# Fitting an antibody to a mixed surface on a thioredoxin family protein

A protein surface that mixes charged and greasy groups poses an awkward chemical problem. Covering its hydrocarbon is favorable, but every charge or backbone amide stripped of water needs a new partner. Our target, a thioredoxin family protein from Thiotrichaceae, offers such a site, spread over a helix, loops and strands. The binder is an antibody Fv.

Target sequence: MTQVTFVKKKLENGDWCAKCNDVSARLEKDGTAGFIDRTVVADLADPKSEGIQLAEQYSMDRAPFFVVKDSETNSVEVFDVYFKFKRHMERFAKTA

Starting antibody: VH: QVQLVQSGAEVKKPGSSVKVSCKASGGEFDGGRRSWVRQAPGQGLEWMGGILSNWKVTNYAQKFQGRVTITADESSAYMELSSLRSEDTAVYYCATKGIPADQPADGYWGQGTLVTVSS VL: DIQMTQSPSTLSASVGDRVTITCRASQNVAGRLAWYQQKPGKAPNLLIYKTSNIQTGVPSRFSGSGSGTEFTLTISSLQPDDLATYYCQQDLMPRTFGQGTKVEVK

Predicted complex (target, then binder):
Amino acid sequence: MTQVTFVKKKLENGDWCAKCNDVSARLEKDGTAGFIDRTVVADLADPKSEGIQLAEQYSMDRAPFFVVKDSETNSVEVFDVYFKFKRHMERFAKTA
Amino acid sequence: QVQLVQSGAEVKKPGSSVKVSCKASGGEFDGGRRSWVRQAPGQGLEWMGGILSNWKVTNYAQKFQGRVTITADESSAYMELSSLRSEDTAVYYCATKGIPADQPADGYWGQGTLVTVSS
Amino acid sequence: DIQMTQSPSTLSASVGDRVTITCRASQNVAGRLAWYQQKPGKAPNLLIYKTSNIQTGVPSRFSGSGSGTEFTLTISSLQPDDLATYYCQQDLMPRTFGQGTKVEVK
Repeated sequence: MTQVTFVKKKLENGDWCAKCNDVSARLEKDGTAGFIDRTVVADLADPKSEGIQLAEQYSMDRAPFFVVKDSETNSVEVFDVYFKFKRHMERFAKTA
Repeated sequence: QVQLVQSGAEVKKPGSSVKVSCKASGGEFDGGRRSWVRQAPGQGLEWMGGILSNWKVTNYAQKFQGRVTITADESSAYMELSSLRSEDTAVYYCATKGIPADQPADGYWGQGTLVTVSS
Repeated sequence: DIQMTQSPSTLSASVGDRVTITCRASQNVAGRLAWYQQKPGKAPNLLIYKTSNIQTGVPSRFSGSGSGTEFTLTISSLQPDDLATYYCQQDLMPRTFGQGTKVEVK
């Protein structure tokens, strides 16, 4: 079973980061938004926000990023480049 | 290639503090993360903590909670260790990963800084 | 914190031997396991990341394997240049190293 978490950065002024908006638009345009099981916030005003905790856990320096957990193989893949996420999910869906 | 250059060796008395710097340069460094690892003479590697400066987040090994402070600016990271004891005598390394998210390990290391704590 | 236990603590082998070092984690590390080589007087050098991915520039005689809590670094044909201490590290947060394995070349 695969769980996909999409992490978006919220700036201190309350706006999403520009790349976060671009990737969100690409997810809708490419029809890949359906792969996302949950969307979480890395809120720069809240160091304890779930998105920042995930960034710390996986040493992710930038947003947005994707965390792909596979409970059958106990593996975690992390992507901060949309194209790499898309290719990964398309390969995985073919084998699933 | 990223290069990490650390400050020079230091001799300190018990009870004092030390601050080691780590300057990054090179084309692939994004400024986002630095780890600190130490090695006492004849001993293994010990992860002390790290900083994700793009997120303003630090994480410390439990052993060092309360004694270590890691900070960073655009090109440099700093590790300060307080209440020094003789067992803190070690070589202190800074390290960082590369840019790709799918390579999470520390691929670039500084030259090390010897800190000697003696009475 | 996740404890990492390496075995053996030291080993001595001849040039050309197959060498295996094991690393056990106290809990599942989601495949986030790295191997480092440290030669005397030098900073550590990354060999393997995410269990089995060989870092650029590392000789192909090095390989990594494992899953769950058990991991292995293999040197298929030991060379004199492989005299070093080897460390595993899980790179979840907080990160932890194994205690190291010193490899001596006869």

All structures and binding effects here come from computation, not measurement. Numbering runs sequentially along each chain, with no antibody scheme applied. Each mutant is made from, and compared with, the best design so far, called the incumbent.

## CDR-H2 and the surrounding loops

In the heavy-chain W55S mutant, predicted recognition of the target is far poorer than in the incumbent. Heavy-chain Trp55, in CDR-H2, lies against the target's Lys9, Ala42, Leu44, Ile52, Ala55, Asp61, Arg62 and Ala63, and hydrogen-bonds to the backbone of Met60. With serine, no reliable bound arrangement emerges. So small a side chain presumably cannot cover this pocket.

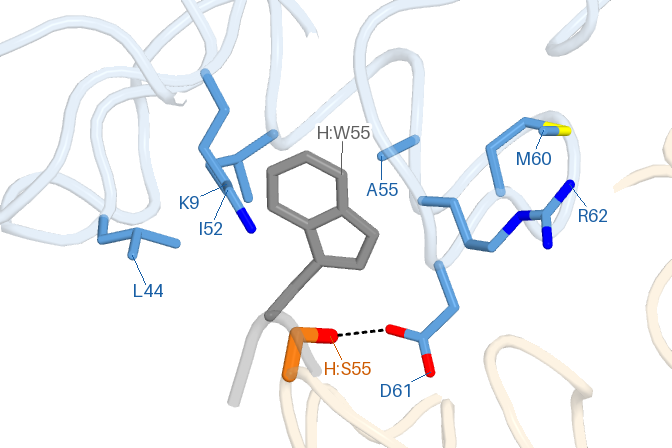
Heavy-chain W55S near target Lys9, Leu44, Ile52 and Met60, with the old side chain gray, the new one orange and target residues blue. Here and below, any dashes link polar atoms that lie close in one sampled model; only those that persist from model to model count as bonds in the text.

The light-chain M93G mutant's predicted affinity is about unchanged. Met93, in CDR-L3, rests on the target's Glu56, while glycine makes no lasting contact. Light-chain Arg32 and Leu92 also lose interactions with target Tyr58, and heavy-chain Leu52 picks up Ala55. The methionine seems dispensable in this setting.

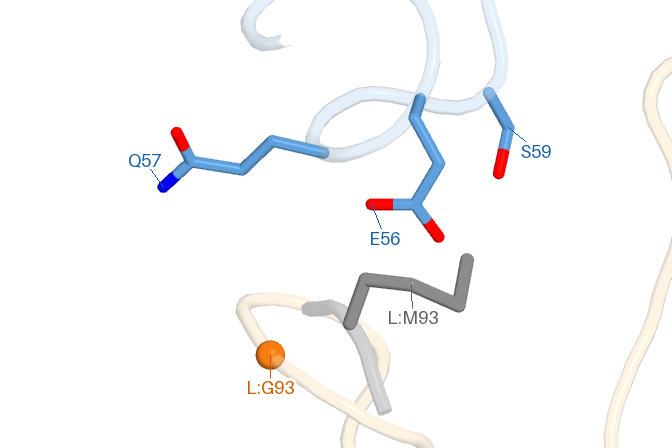
Light-chain M93G beside target Glu56, Gln57 and Ser59.

The binder bearing light-chain N28T is predicted to perform like the incumbent. Asparagine and threonine at this CDR-L1 position both only graze the target's Asn74, so there is little to disturb.

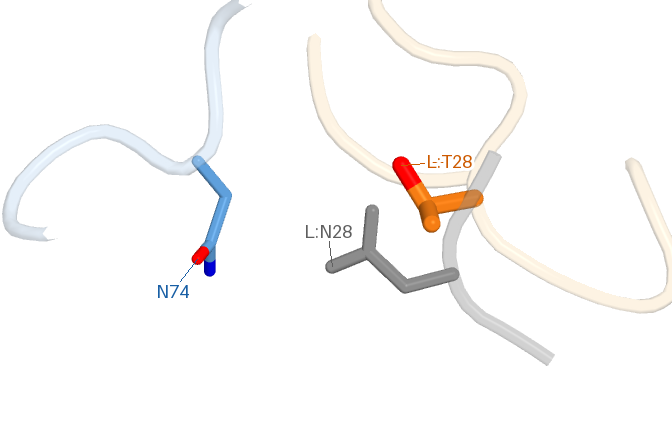
Light-chain N28T beside target Asn74.

Heavy-chain G32Y comes out at predicted parity. Gly32, in CDR-H1, hardly reaches the target's Asp61, whereas tyrosine leans on both Asp61 and Arg62. Covering charged loop residues may cost as much in lost hydration as it returns in packing.

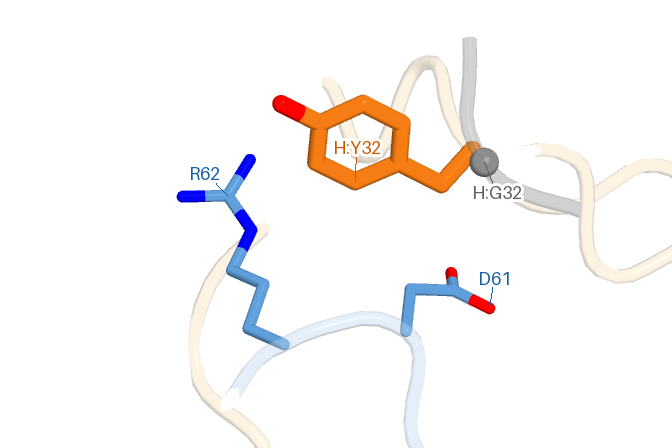
Heavy-chain G32Y beside target Asp61 and Arg62.

With light-chain D91Q, modelled recognition is about equal to the incumbent's. The CDR-L3 aspartate skims the target's Gln57, and glutamine skims Gln57 and Ser59. Neither engages closely, which may be why removing the charge matters little.

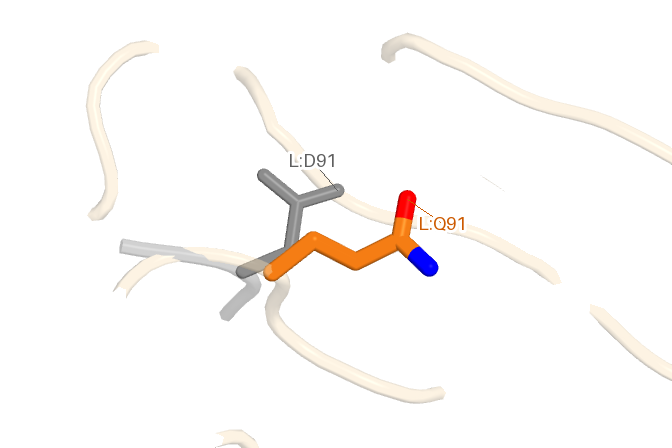
Light-chain D91Q, with no target residue close enough to be drawn.

## The pocket and the strand edge

The heavy-chain W55H mutant's predicted affinity decreases. Histidine keeps the hydrogen bond to the target's Met60 backbone and still meets Lys9, Ile52, Ala55 and Asp61, but gives up Ala42, Leu44, Arg62 and Ala63. Heavy-chain Asn54 adds a backbone hydrogen bond to Lys9. Since the polar link survives, the likely problem is that a smaller, more polar ring fills the pocket less well.

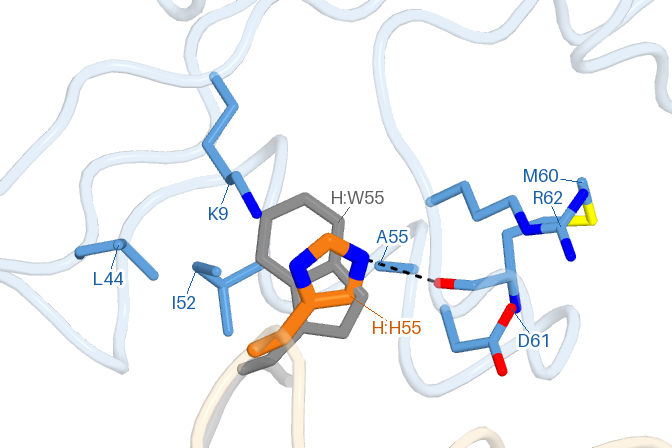
Heavy-chain W55H among target Lys9, Leu44, Ile52, Ala55 and Met60.

The binder bearing heavy-chain W55D is predicted to underperform the incumbent by a wide margin, and no trustworthy complex is obtained. Aspartate lacks the indole's broad surface and would bring a negative charge into a partly nonpolar pocket beside the target's Asp61. Serine fares very poorly too, so lost bulk may be explanation enough.

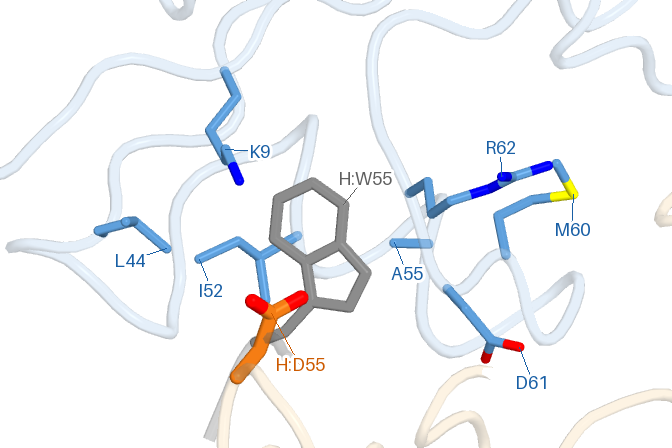
Heavy-chain W55D laid onto the earlier design's pose, near target Lys9, Leu44, Ile52 and Asp61.

Light-chain N28K gives neither a clear gain nor a clear loss in predicted affinity. Like asparagine, lysine merely brushes the target's Asn74, and its charge probably stays in water.

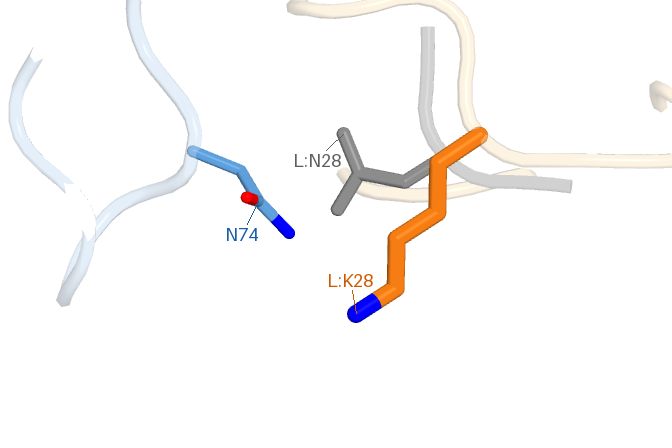
Light-chain N28K beside target Asn74.

## Around the target's helix and strands

In the mutant combining heavy-chain L52I and T58Y with light-chain R32L and L92F, predicted recognition is poorer than in the incumbent. Beforehand, heavy-chain Leu52 sits on the target's Glu56 and Ser59, and Thr58 just reaches Glu56. Light-chain Arg32 and Leu92 both touch target Tyr58, with the arginine also hydrogen-bonding to its backbone. The mutant has no dependable pose. Leucine cannot supply arginine's hydrogen bond, but the blame cannot be assigned to any single change.

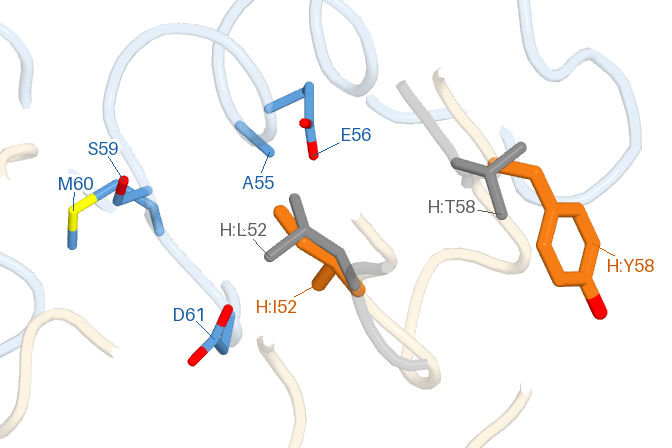
Heavy-chain L52I and T58Y near target Glu56, Ser59 and Asp61.

The heavy-chain L52R mutant's predicted affinity is maintained. Arginine keeps leucine's contact with the target's Glu56 and trades Ser59 for Asp61, though no salt bridge appears. Nearby, heavy-chain Trp55 gains packing against Met60 and Phe65 and loses Ile52. A flexible, positive side chain seems to be tolerated between these acids.

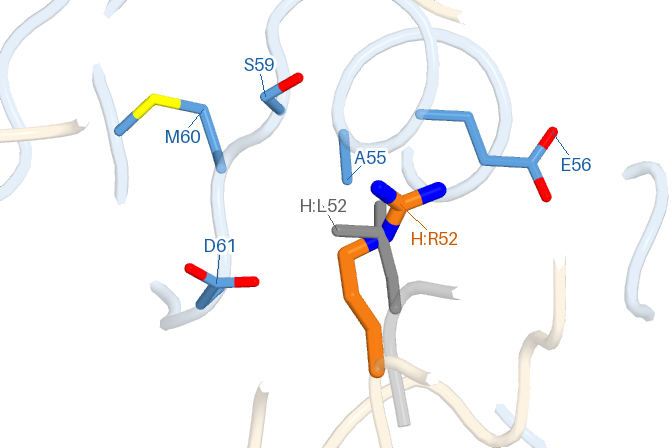
Heavy-chain L52R beside target Glu56, Ser59 and Asp61.

The binder bearing light-chain N28Q is expected to perform like the incumbent. The longer amide still makes only glancing contact with the target's Asn74.

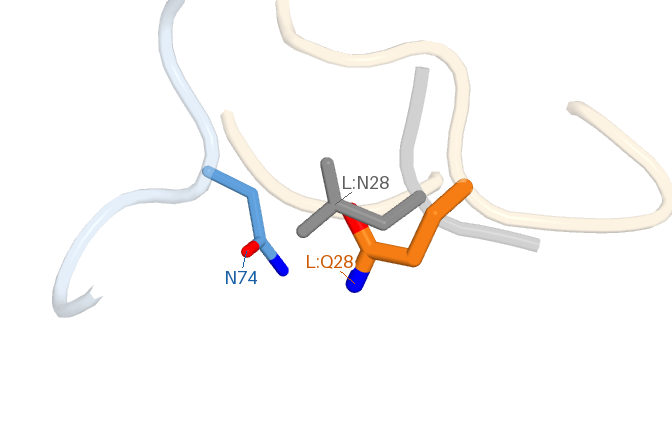
Light-chain N28Q beside target Asn74.

Light-chain A30Y brings a large predicted affinity gain and becomes the incumbent. Ala30, in CDR-L1, touches only the target's Val76. Tyrosine spreads across Lys69, Asn74, Ser75 and Val76, and its backbone hydrogen-bonds to that of Val76. Other light-chain residues join in: Asn28 hydrogen-bonds to Asn74, Arg32 meets Val76, and Met93 reaches Gln57. The broad ring probably suits this strand surface and seats the whole light chain more closely.

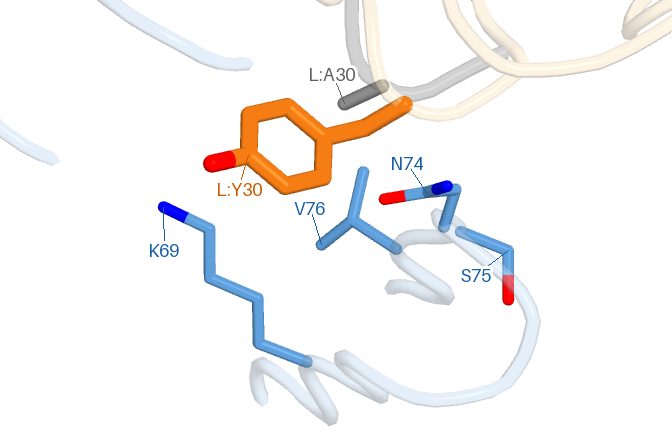
Light-chain A30Y beside target Lys69, Asn74, Ser75 and Val76.

## Facing target Glu56 to Asp61

In the heavy-chain R33S mutant, predicted recognition is improved over the incumbent, so this change is carried forward with light-chain A30Y. Arg33, in CDR-H1, only grazes the target's Ser59 and Asp61. Serine has no stable contact, and heavy-chain Ala101 loses its touch on Met60. The contacts do not explain the gain, though a bulky charge without a good partner may have been a burden.

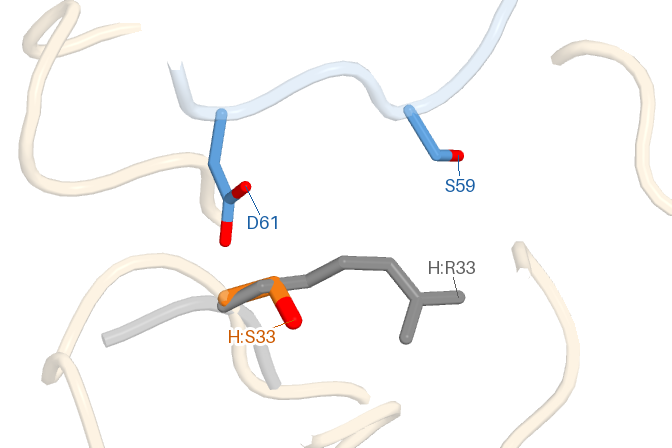
Heavy-chain R33S beside target Ser59 and Asp61.

Made on this incumbent, the light-chain M93G mutant's predicted affinity decreases. Met93 now lies against both Glu56 and Gln57 of the target's helix. Glycine gives up both, and light-chain Leu92 again loses target Tyr58. The same change was neutral earlier, which suggests that the methionine matters more once it covers more of the helix.

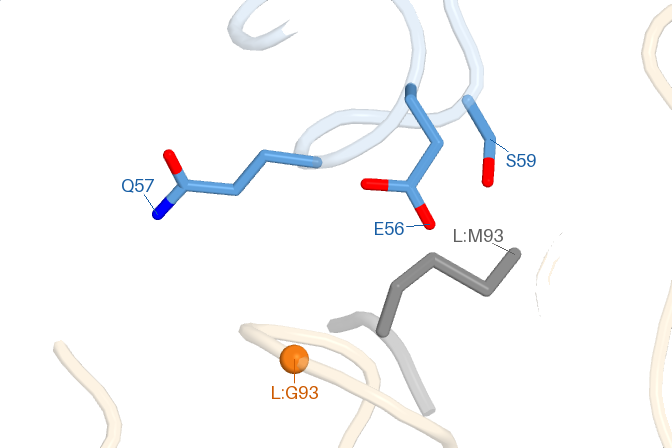
Light-chain M93G beside target Glu56, Gln57 and Ser59.

The binder bearing heavy-chain L52I alone is predicted to underperform the incumbent. Isoleucine touches the target's Ser59 and Asp61, just as leucine now does. However, heavy-chain Asn59 loses packing against Glu56, and light-chain Tyr30 against Lys69. Leucine and arginine both lack a branch next to the backbone, so isoleucine's branch may nudge the fit out of place.

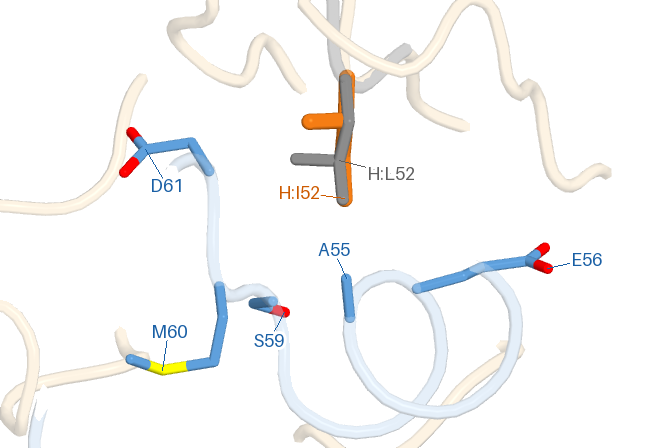
Heavy-chain L52I beside target Glu56, Ser59 and Asp61.

## CDR-H3, CDR-L1 and CDR-H2

Heavy-chain P104K produces a predicted affinity loss. Neither proline nor lysine at this CDR-H3 position holds a contact with the target, and neighboring Gln103 actually gains one with target Val78. The contacts offer no explanation, but proline's rigidity may help shape the loop.

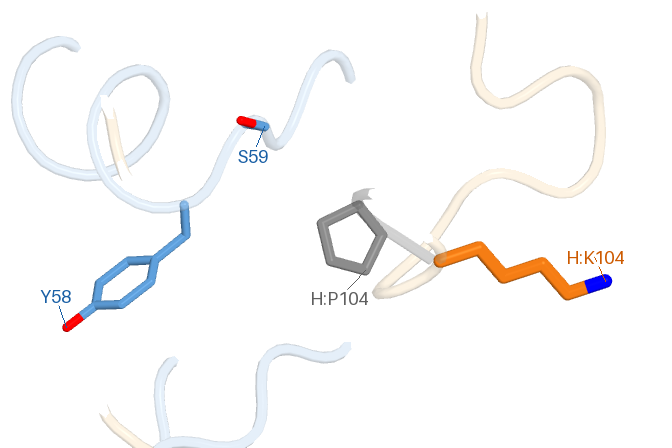
Heavy-chain P104K near target Tyr58 and Ser59.

With light-chain G31R, computed recognition is about level with the incumbent's. Gly31, in CDR-L1, scarcely meets the target's Asn74. Arginine settles against Ser75, while light-chain Tyr30 loses Lys69, so the effects may cancel.

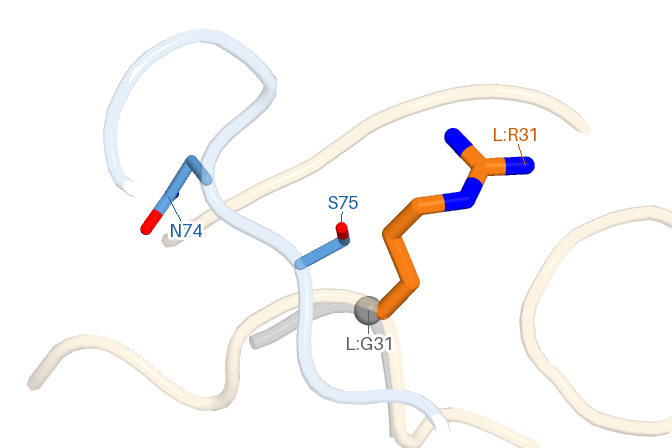
Light-chain G31R beside target Asn74 and Ser75.

For the mutant combining heavy-chain W55F, V57S and D102T with light-chain G31N, predicted affinity increases, and all these changes are kept. On the heavy chain, Phe55 retains most of tryptophan's pocket contacts, dropping the target's Leu44 and Ile52 and adding Met60. Ser57 keeps valine's contact with Glu56 and also hydrogen-bonds to it. Thr102 gives up aspartate's salt bridge to target Lys84 and makes no lasting contact.

On the light chain, Asn31 goes well beyond glycine's faint touch on the target's Asn74, resting on Ser75 and hydrogen-bonding to Glu77 and the Val76 backbone. Elsewhere on the heavy chain, the Ser33 backbone hydrogen-bonds to target Asp61, Leu52 regains Glu56, and Lys56 forms a salt bridge with Glu12. Better polar pairing plausibly outweighs the losses, but no change is tested alone, so the credit is shared.

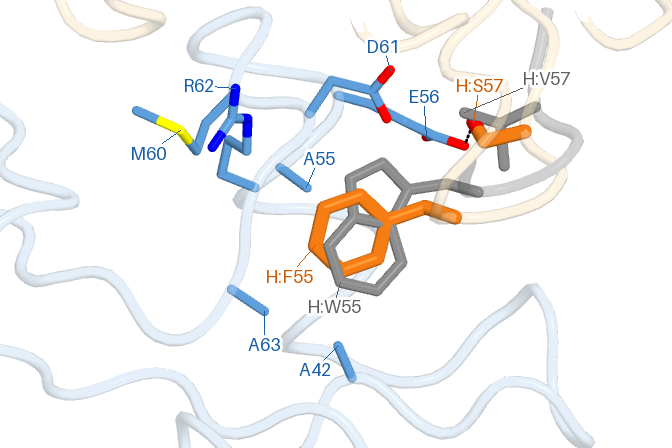
Heavy-chain W55F and V57S near target Ala42, Ala55, Glu56, Met60 and Asp61.

## The whole interface

This mutant is the best design overall. It carries heavy-chain R33S, W55F, V57S and D102T with light-chain A30Y and G31N. Its interface is modelled with confidence, and it is predicted to bind far better than the starting antibody.

Final antibody: VH: QVQLVQSGAEVKKPGSSVKVSCKASGGEFDGGSRSWVRQAPGQGLEWMGGILSNFKSTNYAQKFQGRVTITADESSAYMELSSLRSEDTAVYYCATKGIPATQPADGYWGQGTLVTVSS VL: DIQMTQSPSTLSASVGDRVTITCRASQNVYNRLAWYQQKPGKAPNLLIYKTSNIQTGVPSRFSGSGSGTEFTLTISSLQPDDLATYYCQQDLMPRTFGQGTKVEVK

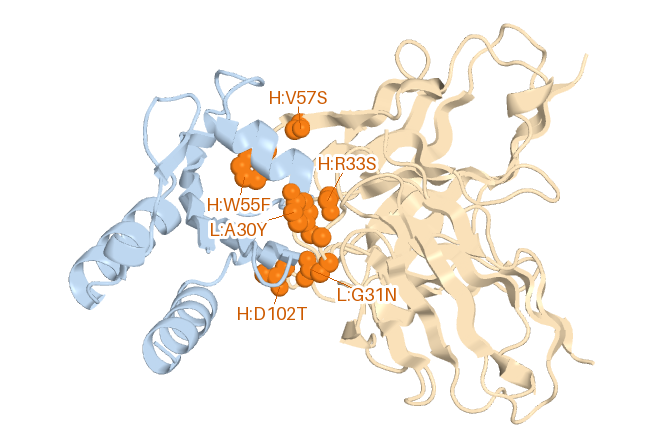
The whole final complex, with the target pale blue, the binder pale orange and side chains that differ from the start as orange spheres.

The predictions favor aromatic side chains at two separate sites. Heavy-chain 55 needs a large, nonpolar ring for the pocket around target Lys9, Ala42, Ala55 and Ala63: tryptophan, or phenylalanine alongside its companion changes. Light-chain 30 does far better with tyrosine than alanine against the strand from target Asn74 to Val76.

Between those sites, the favored design keeps heavy-chain Leu52 and light-chain Met93 against the helix, light-chain Arg32 and Leu92 on target Tyr58, and a small serine at heavy-chain 33. Polar partners complete the fit, though their individual worth is untested: heavy-chain Ser57 for target Glu56, the heavy-chain 33, 53 and 54 backbones for Asp61, and light-chain Asn31 and Lys50 for Glu77.

The models disfavor small or polar residues at heavy-chain 55, isoleucine at heavy-chain 52, lysine in place of heavy-chain Pro104, and glycine at light-chain 93 once that position covers more of the helix. Simply adding contact at the rim, as with heavy-chain Tyr32 or light-chain Arg31, is predicted to bring little.